Client: My target comes from the acetyltransferase component of a bacterial pyruvate dehydrogenase complex: MKVEVLLPQWGMGMSEGTITSWLKKVGDRVQEDEPLAEIEAEKATQELESPAAGTLAEILVEEGQETKVRTVIAIIETD

The starting antibody Fv, numbered sequentially along each chain, is: VH: DVQLQESGPGLVKPSQSLSLTCTVTGYSIIDGDKWNWIRQFPGNKLEWMGYISQSGSTSYNPSLKSRISITRDTSKNQFFLQLNSVTTEDTATYYCAILQSRFNYWGQGTLVTVSA VL: DIVLTQSPTIMSVSPGEKVTLTCSASSSISTYGLYWYQQKPGSSPKVWIYSTSKLASGVPARFSGSGSGTSYSLTISSMEAEDAASYFCLQRSSRPYTFGGGTKLELK

Computed backbone of the complex, before any changes:
């Protein structure tokens, strides 16, 4: 089963964020709540946590790209 | 300016149900994941009670599993705690919270006393 | 359940002294799930350190965190009066999430 990972909106005025680093790579096993990426938005950084346990199957947005909130940025393949 | 605030009765009789509301302002609860209830007993011990996830699924502390229910109303930007069959040992300060790294906000807490 | 043990329950420290608070887990936890909270009387807990070693917003640089496996610590390089508070560790690497019993840090 595939779970979409969205760029979250962490503030009311936030429309975009930038992935400053991916902390996992495609093929890695991940646990629920495990950090997947660091996101910079509105002069702050925040860790994006995995919504599910599984395998990081796809990364859809590269580091350094400014991306709109709620964009699908990765795919977790669950069992 | 994310703010969480607990509300509900401060006094509940034994064997009745405790019902609390967490009102969230400055952030839509559908955009966040894992909205928690946590309580702090006299003597300061903290206990995680459970959460409601972004999808609406729930996870509960097994110590409370038969008595606890967490629900939400996304149109009001609120989530709720119900704890059934309370005893005096449920007397505590109840907090709602989100606990995701730096995105970590707690309400001010509301004291609930269970007493005849 | 993973039990987190914090000792001592109360620690008194003179201004300027180095402080080390410990949190021991009954079984191994993932470092991303180990948090520290500061709580002052009359206030709710505030996240202080997350993912073992990362400082929350506004936390002074004199604070640091470290650890792995079952052994974790919070260190204050030089005690300040404003650091007097209770400190709790939390693990959220496995459910149920569990808190340590806390250490009350007092200024001597």
């Amino acid at each position: 089963m595939k779970v979409e990972v969205l760029l979250p909106q962490w503030g009311m005025g936030m429309s975009e964020g930038t992935i400053t680093s991916w902390l996992k790579k495609v093929g890695d096993r991940v646990q629920e709540d495990e950090p997947l990426a660091e996101i910079e938005a509105e002069k702050a950084t925040q860790e994006l946590e995995s919504p599910a346990a599984g395998t990081l199957a796809e990364i859809l947005v590269e580091e350094g790209q400014e991306t709109k909130v709620r964009t699908v940025i990765a795919i977790i393949e669950t069992d | 300016d994310v703010q969480l605030q607990e509300s509900g009765p401060g006094l509940v009789k034994p064997s009745q149900s405790l019902s609390l509301t967490c009102t969230v302002t400055g952030y839509s609860i559908i955009d966040g994941d894992k909205w928690n209830w946590i309580r702090q007993f006299p003597g300061n011990k903290l206990e995680w009670m459970g959460y409601i996830s972004q999808s609406g699924s729930t996870s509960y502390n097994p110590s409370l599993k038969s008595r606890i229910s967490i629900t939400r109303d996304t149109s009001k930007n609120q989530f709720f705690l119900q704890l059934n069959s309370v005893t005096t040992e449920d007397t505590a300060t109840y907090y709602c919270a989100i606990l995701q790294s730096r995105f970590n906000y707690w309400g001010q807490g509301t004291l609930v006393t269970v007493s005849a | 359940d993973i039990v987190l043990t914090q000792s001592p329950t109360i620690m008194s420290v003179s201004p300027g002294e180095k402080v080390t608070l410990t949190c021991s887990a009954s079984s191994s936890i993932s470092t991303y799930g180990l948090y520290w909270y500061q709580q002052k009387p009359g206030s709710s807990p505030k996240v202080w350190i997350y993912s073992t070693s990362k400082l929350a917003s506004g936390v002074p640089a004199r604070f640091s965190g470290s650890g792995s496996g079952t052994s974790y610590s919070l260190t204050i390089s030089s005690m300040e009066a404003e650091d007097a508070a209770s400190y709790f560790c939390l693990q959220r690497s496995s459910r149920p999430y569990t808190f340590g019993g806390g250490t009350k840090l007092e200024l001597k």

How does it sit?

Consultant: All structures and binding effects here are computed, not measured. The Fv covers an acidic surface, with heavy-chain K34 and light-chain K54, R92 and R95 forming salt bridges among target E32, D33, E38, E47 and E49. Heavy-chain Y27 and F103 rest against target W10. Each round is compared with the parent, the best design so far.

Client: What does heavy-chain S101A do?

Consultant: Predicted affinity is essentially unchanged, so the parent stays. This CDR-H3 serine hydrogen-bonds to target E47 and E49, while alanine only grazes them, suggesting those bonds add little.

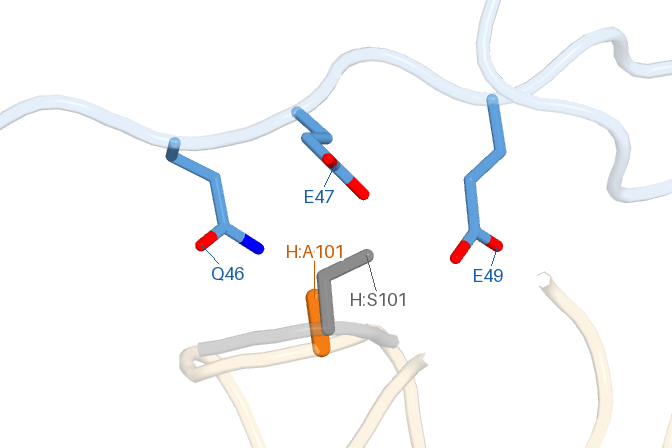
Heavy-chain S101A near target Q46, E47 and E49, with the old side chain gray, the new orange and the target blue. The close-ups each come from a single predicted structure, whose polar contacts are dashed; only those that persist from model to model count as bonds in the text.

Client: And heavy-chain Q100R+S101G?

Consultant: A predicted gain, and the pair becomes the parent. Glutamine touched target Q46 and E49; arginine lies against W10 and E49 and hydrogen-bonds to Q46 and the E47 backbone. Glycine gives up the serine's bonds. A long, positive side chain plausibly suits this acidic patch, though neither replacement is isolated.

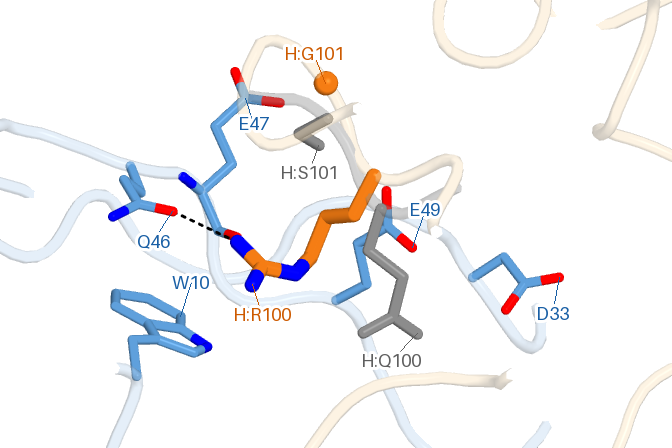
Heavy-chain Q100R+S101G with target W10, D33, Q46, E47 and E49.

Client: How about heavy-chain K34T+F103R?

Consultant: It is expected to be a much weaker binder, and is dropped. The model cannot place it reliably. Threonine cannot reproduce the lysine's salt bridges to target E32 and D33, and arginine displaces a ring that rested on target Q46. Either could be responsible.

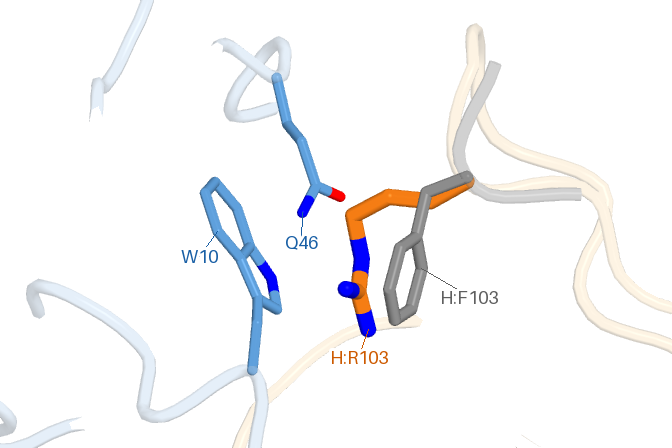
Heavy-chain F103R, laid onto the parent's pose, with target W10 and Q46.

Client: What about light-chain S51P+R92K?

Consultant: A large predicted loss, with no dependable binding geometry. In CDR-L3, R92 bridged target D33 and E49; lysine keeps the charge but may not span both. The serine only brushed target E47, yet proline could distort CDR-L2.

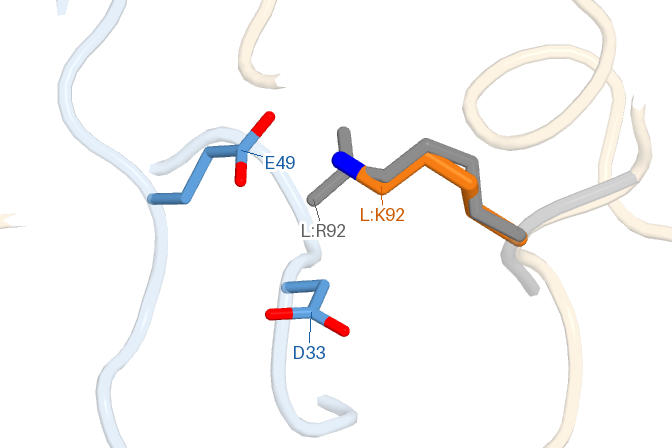
Light-chain R92K, laid onto the parent's pose, with target D33 and E49.

Client: And light-chain Y32V?

Consultant: This is predicted to destabilize the complex severely, leaving its arrangement uncertain. The CDR-L1 tyrosine hydrogen-bonded to target Q31 and covered E34 and P35. Valine is probably too small to replace that broad ring.

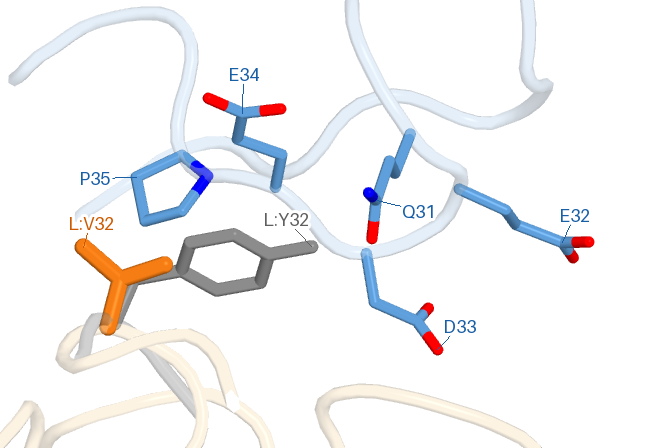
Light-chain Y32V, laid onto the parent's pose, with target Q31 through P35.

Client: Does heavy-chain G26A matter?

Consultant: Predicted affinity hardly moves, and the parent stands. Glycine and alanine both skim target G11 and M12, so CDR-H1 seems to tolerate the extra methyl group.

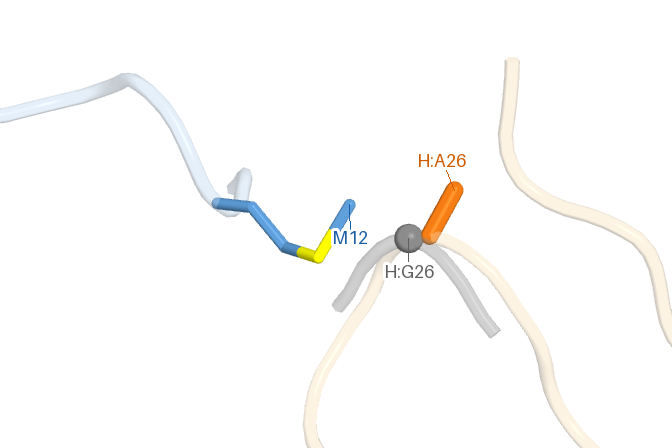
Heavy-chain G26A beside target M12.

Client: What does light-chain S30E do?

Consultant: It is expected to be a stronger binder and is carried forward. Like serine, glutamate makes only glancing contact with target Q31, which does not explain the result. Elsewhere, heavy-chain F103 regains packing on target W10 and a backbone hydrogen bond to Q46, although heavy-chain R100 loses its own bond to Q46.

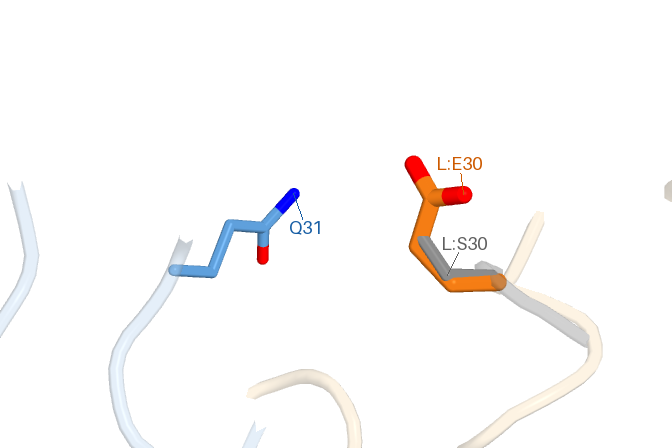
Light-chain S30E beside target Q31.

Client: And heavy-chain R100T with light-chain Y32E, that is, R100T+Y32E?

Consultant: Predicted affinity is far lower, and no trustworthy pose emerges. The pair removes both the arginine lying against target W10 and E49 and the ring covering E34 and P35. This round cannot separate their effects.

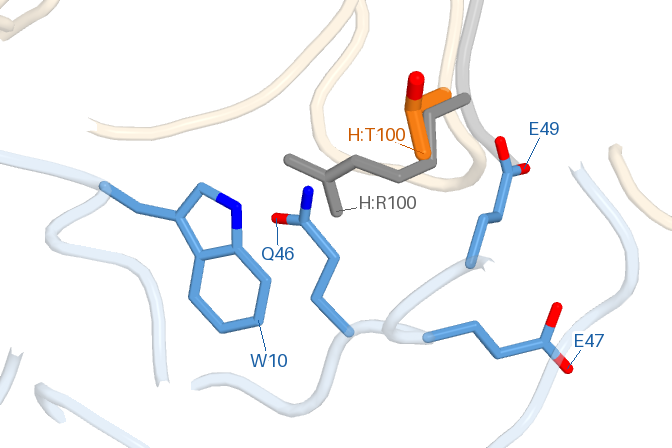
Heavy-chain R100T with target W10, Q46, E47 and E49.

Client: How does heavy-chain D33N fare?

Consultant: It gives a predicted loss, so the aspartate stays. That CDR-H1 residue scarcely reached target W10, and asparagine makes no lasting contact. Heavy-chain F103 loses its hold on target W10 and Q46, hinting that the aspartate supports the loops indirectly.

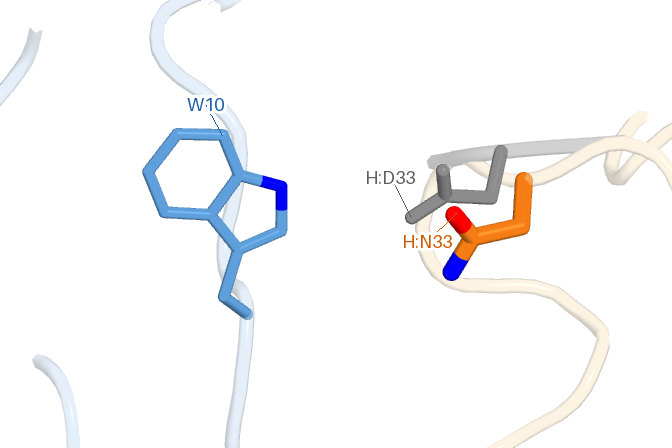
Heavy-chain D33N near target W10.

Client: What about heavy-chain K34W with light-chain R92H, or K34W+R92H?

Consultant: The pair is predicted to destabilize the complex greatly, and its placement is unresolved. The original residues formed salt bridges with target E32, D33 and E49. Neutral tryptophan and mostly uncharged histidine probably leave those carboxylates without partners.

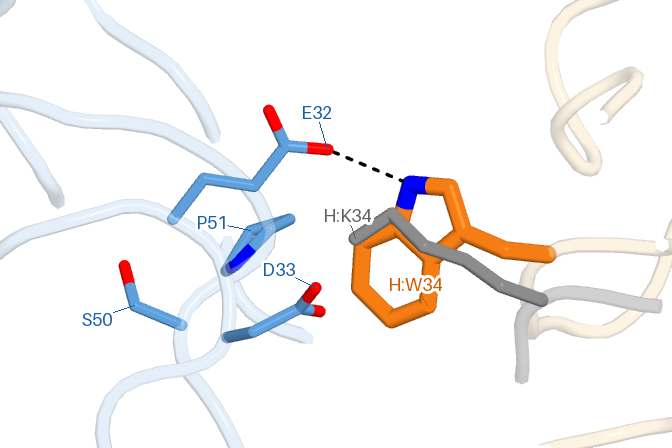
Heavy-chain K34W with target E32, D33, S50 and P51.

Client: And light-chain Y50W?

Consultant: Expect a weaker binder. The framework tyrosine was only just in reach of target E47, and tryptophan packs against it. However, heavy-chain F103 and light-chain Y32 lose their hydrogen bonds to target Q46 and Q31, so the larger ring may shift the fit.

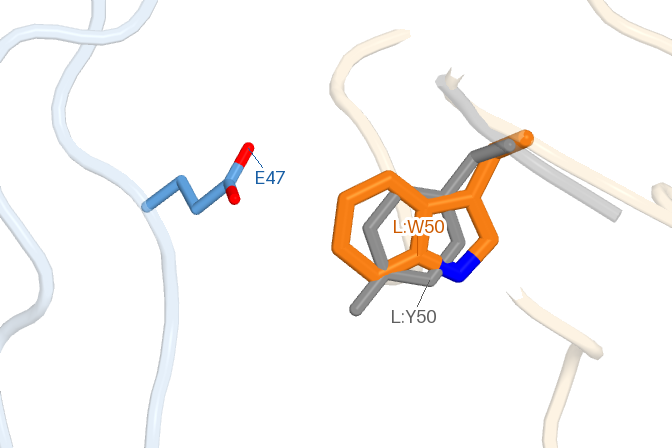
Light-chain Y50W beside target E47.

Client: What does light-chain Y32E do alone?

Consultant: It brings a large predicted loss by itself, without a credible docked structure. Glutamate removes the ring from target E34 and P35 and would put negative charge beside an acidic loop, where repulsion is likely.

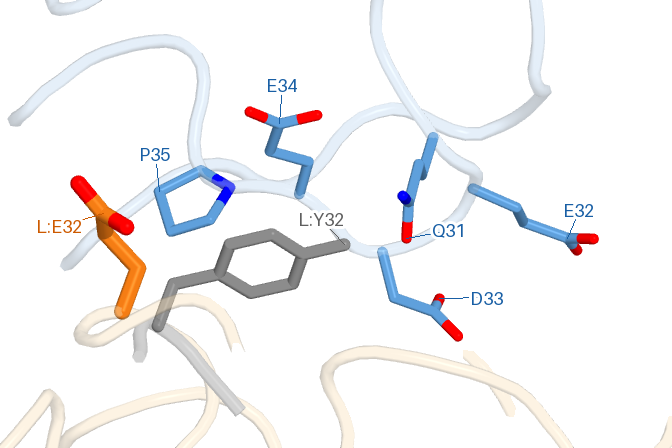
Light-chain Y32E with target Q31 through P35.

Client: And light-chain Y32F+P96T?

Consultant: Predicted affinity is much higher, making this the parent. Phenylalanine gives up the hydrogen bond to target Q31 but packs across Q31, D33, E34 and P35, suggesting the ring matters more than the hydroxyl. Light-chain Y50 also gains packing on target E47, and light-chain K54 a salt bridge to E38. Neither proline nor threonine at 96 holds a target contact, but threonine could reshape CDR-L3, so the credit belongs to the pair.

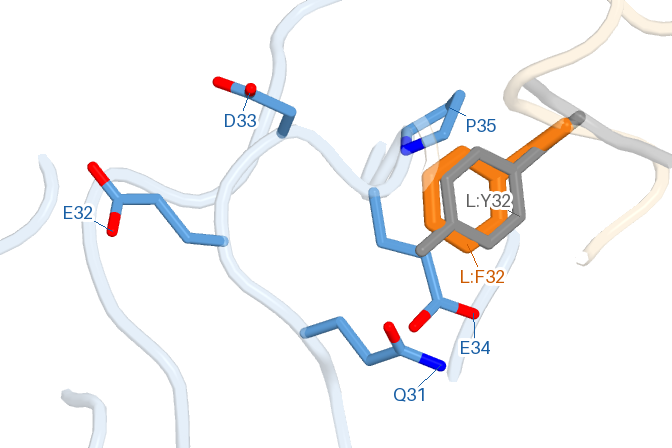
Light-chain Y32F with target Q31 through P35.

Client: How about heavy-chain D31N with light-chain Y35S, or D31N+Y35S?

Consultant: A large predicted loss. Asparagine trades a salt bridge with target R70 for hydrogen bonds to Q9 and R70, while serine loses the tyrosine's faint contact with target E49. The new light-chain Y50 and K54 contacts vanish too. The missing charge or the missing ring could be the cause.

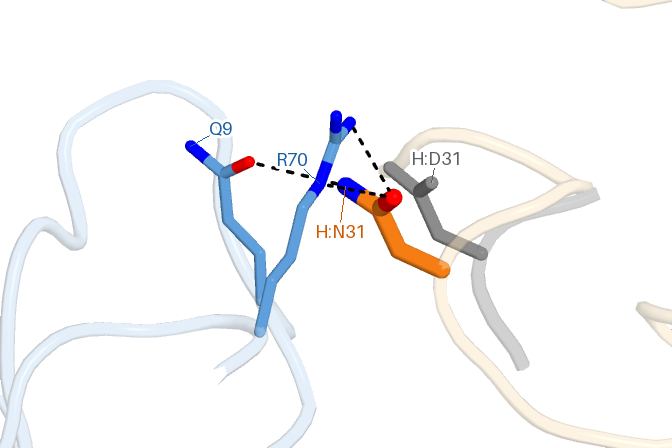
Heavy-chain D31N with target Q9 and R70.

Client: And heavy-chain R100I?

Consultant: That is expected to be a far weaker binder. Isoleucine still lies against target E49 but loses the arginine's contact with W10 and its hydrogen bond to the E47 backbone. Heavy-chain D33 also ends up near the like-charged target D33. Reach and positive charge both appear useful here.

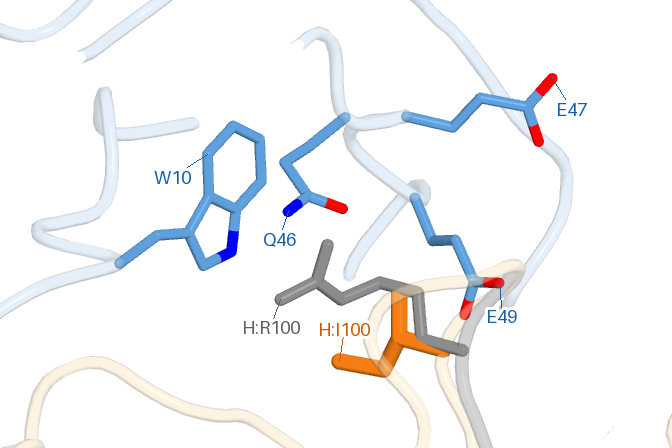
Heavy-chain R100I with target W10, Q46, E47 and E49.

Client: What about light-chain S94G+Y97F?

Consultant: Predicted affinity falls sharply. Glycine, like serine, merely skirts target D33, but phenylalanine cannot make the tyrosine's hydrogen bond to it. The light-chain Y50 contact with target E47 and the K54 bridge to E38 also go. The lost hydroxyl is a plausible cause, though glycine could loosen CDR-L3.

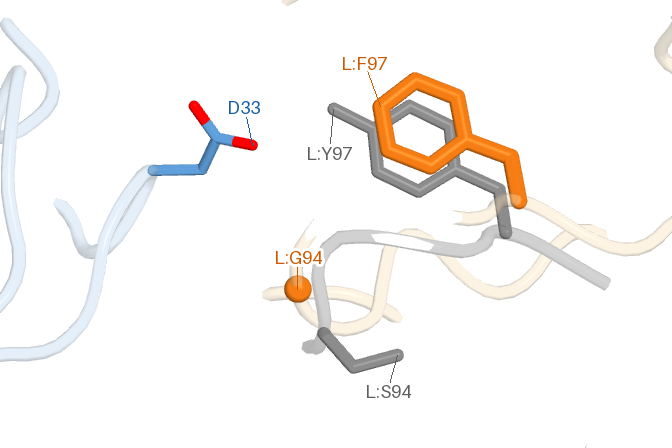
Light-chain S94G+Y97F beside target D33.

Client: Which design comes out best?

Consultant: The one carrying heavy-chain Q100R+S101G and light-chain S30E+Y32F+P96T. Its interface is modelled with confidence, and its predicted affinity is far higher than the starting design's.

Its sequence is: VH: DVQLQESGPGLVKPSQSLSLTCTVTGYSIIDGDKWNWIRQFPGNKLEWMGYISQSGSTSYNPSLKSRISITRDTSKNQFFLQLNSVTTEDTATYYCAILRGRFNYWGQGTLVTVSA VL: DIVLTQSPTIMSVSPGEKVTLTCSASSSIETFGLYWYQQKPGSSPKVWIYSTSKLASGVPARFSGSGSGTSYSLTISSMEAEDAASYFCLQRSSRTYTFGGGTKLELK

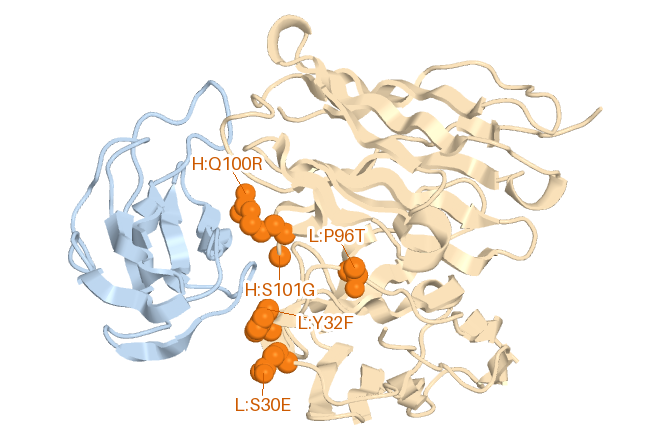
The final complex, with the target pale blue, the binder pale orange and side chains that differ from the start as orange spheres.

Client: What does this target want from a binder?

Consultant: The predictions favor positive side chains facing its acidic residues: heavy-chain K34 at target E32 and D33, light-chain R92 at D33 and E49, light-chain R95 at E32, and light-chain K54 at E38 and E47. Heavy-chain R100 adds reach from target W10 to E49, while heavy-chain D31 supplies negative charge for target R70.

They also favor aromatic rings, with light-chain F32 over target Q31 through P35 and heavy-chain Y27 and F103 against W10. Light-chain Y97 offers target D33 a hydroxyl, and light-chain E30 hydrogen-bonds to target Q31 in the final model. Heavy-chain positions 26 and 101 tolerate alanine.

The models argue against valine or glutamate at light-chain 32, isoleucine at heavy-chain 100, tryptophan at light-chain 50 and asparagine at heavy-chain 33. Replacing heavy-chain D31 or K34, or light-chain R92 or Y97, also looks risky, though that evidence comes only from paired replacements.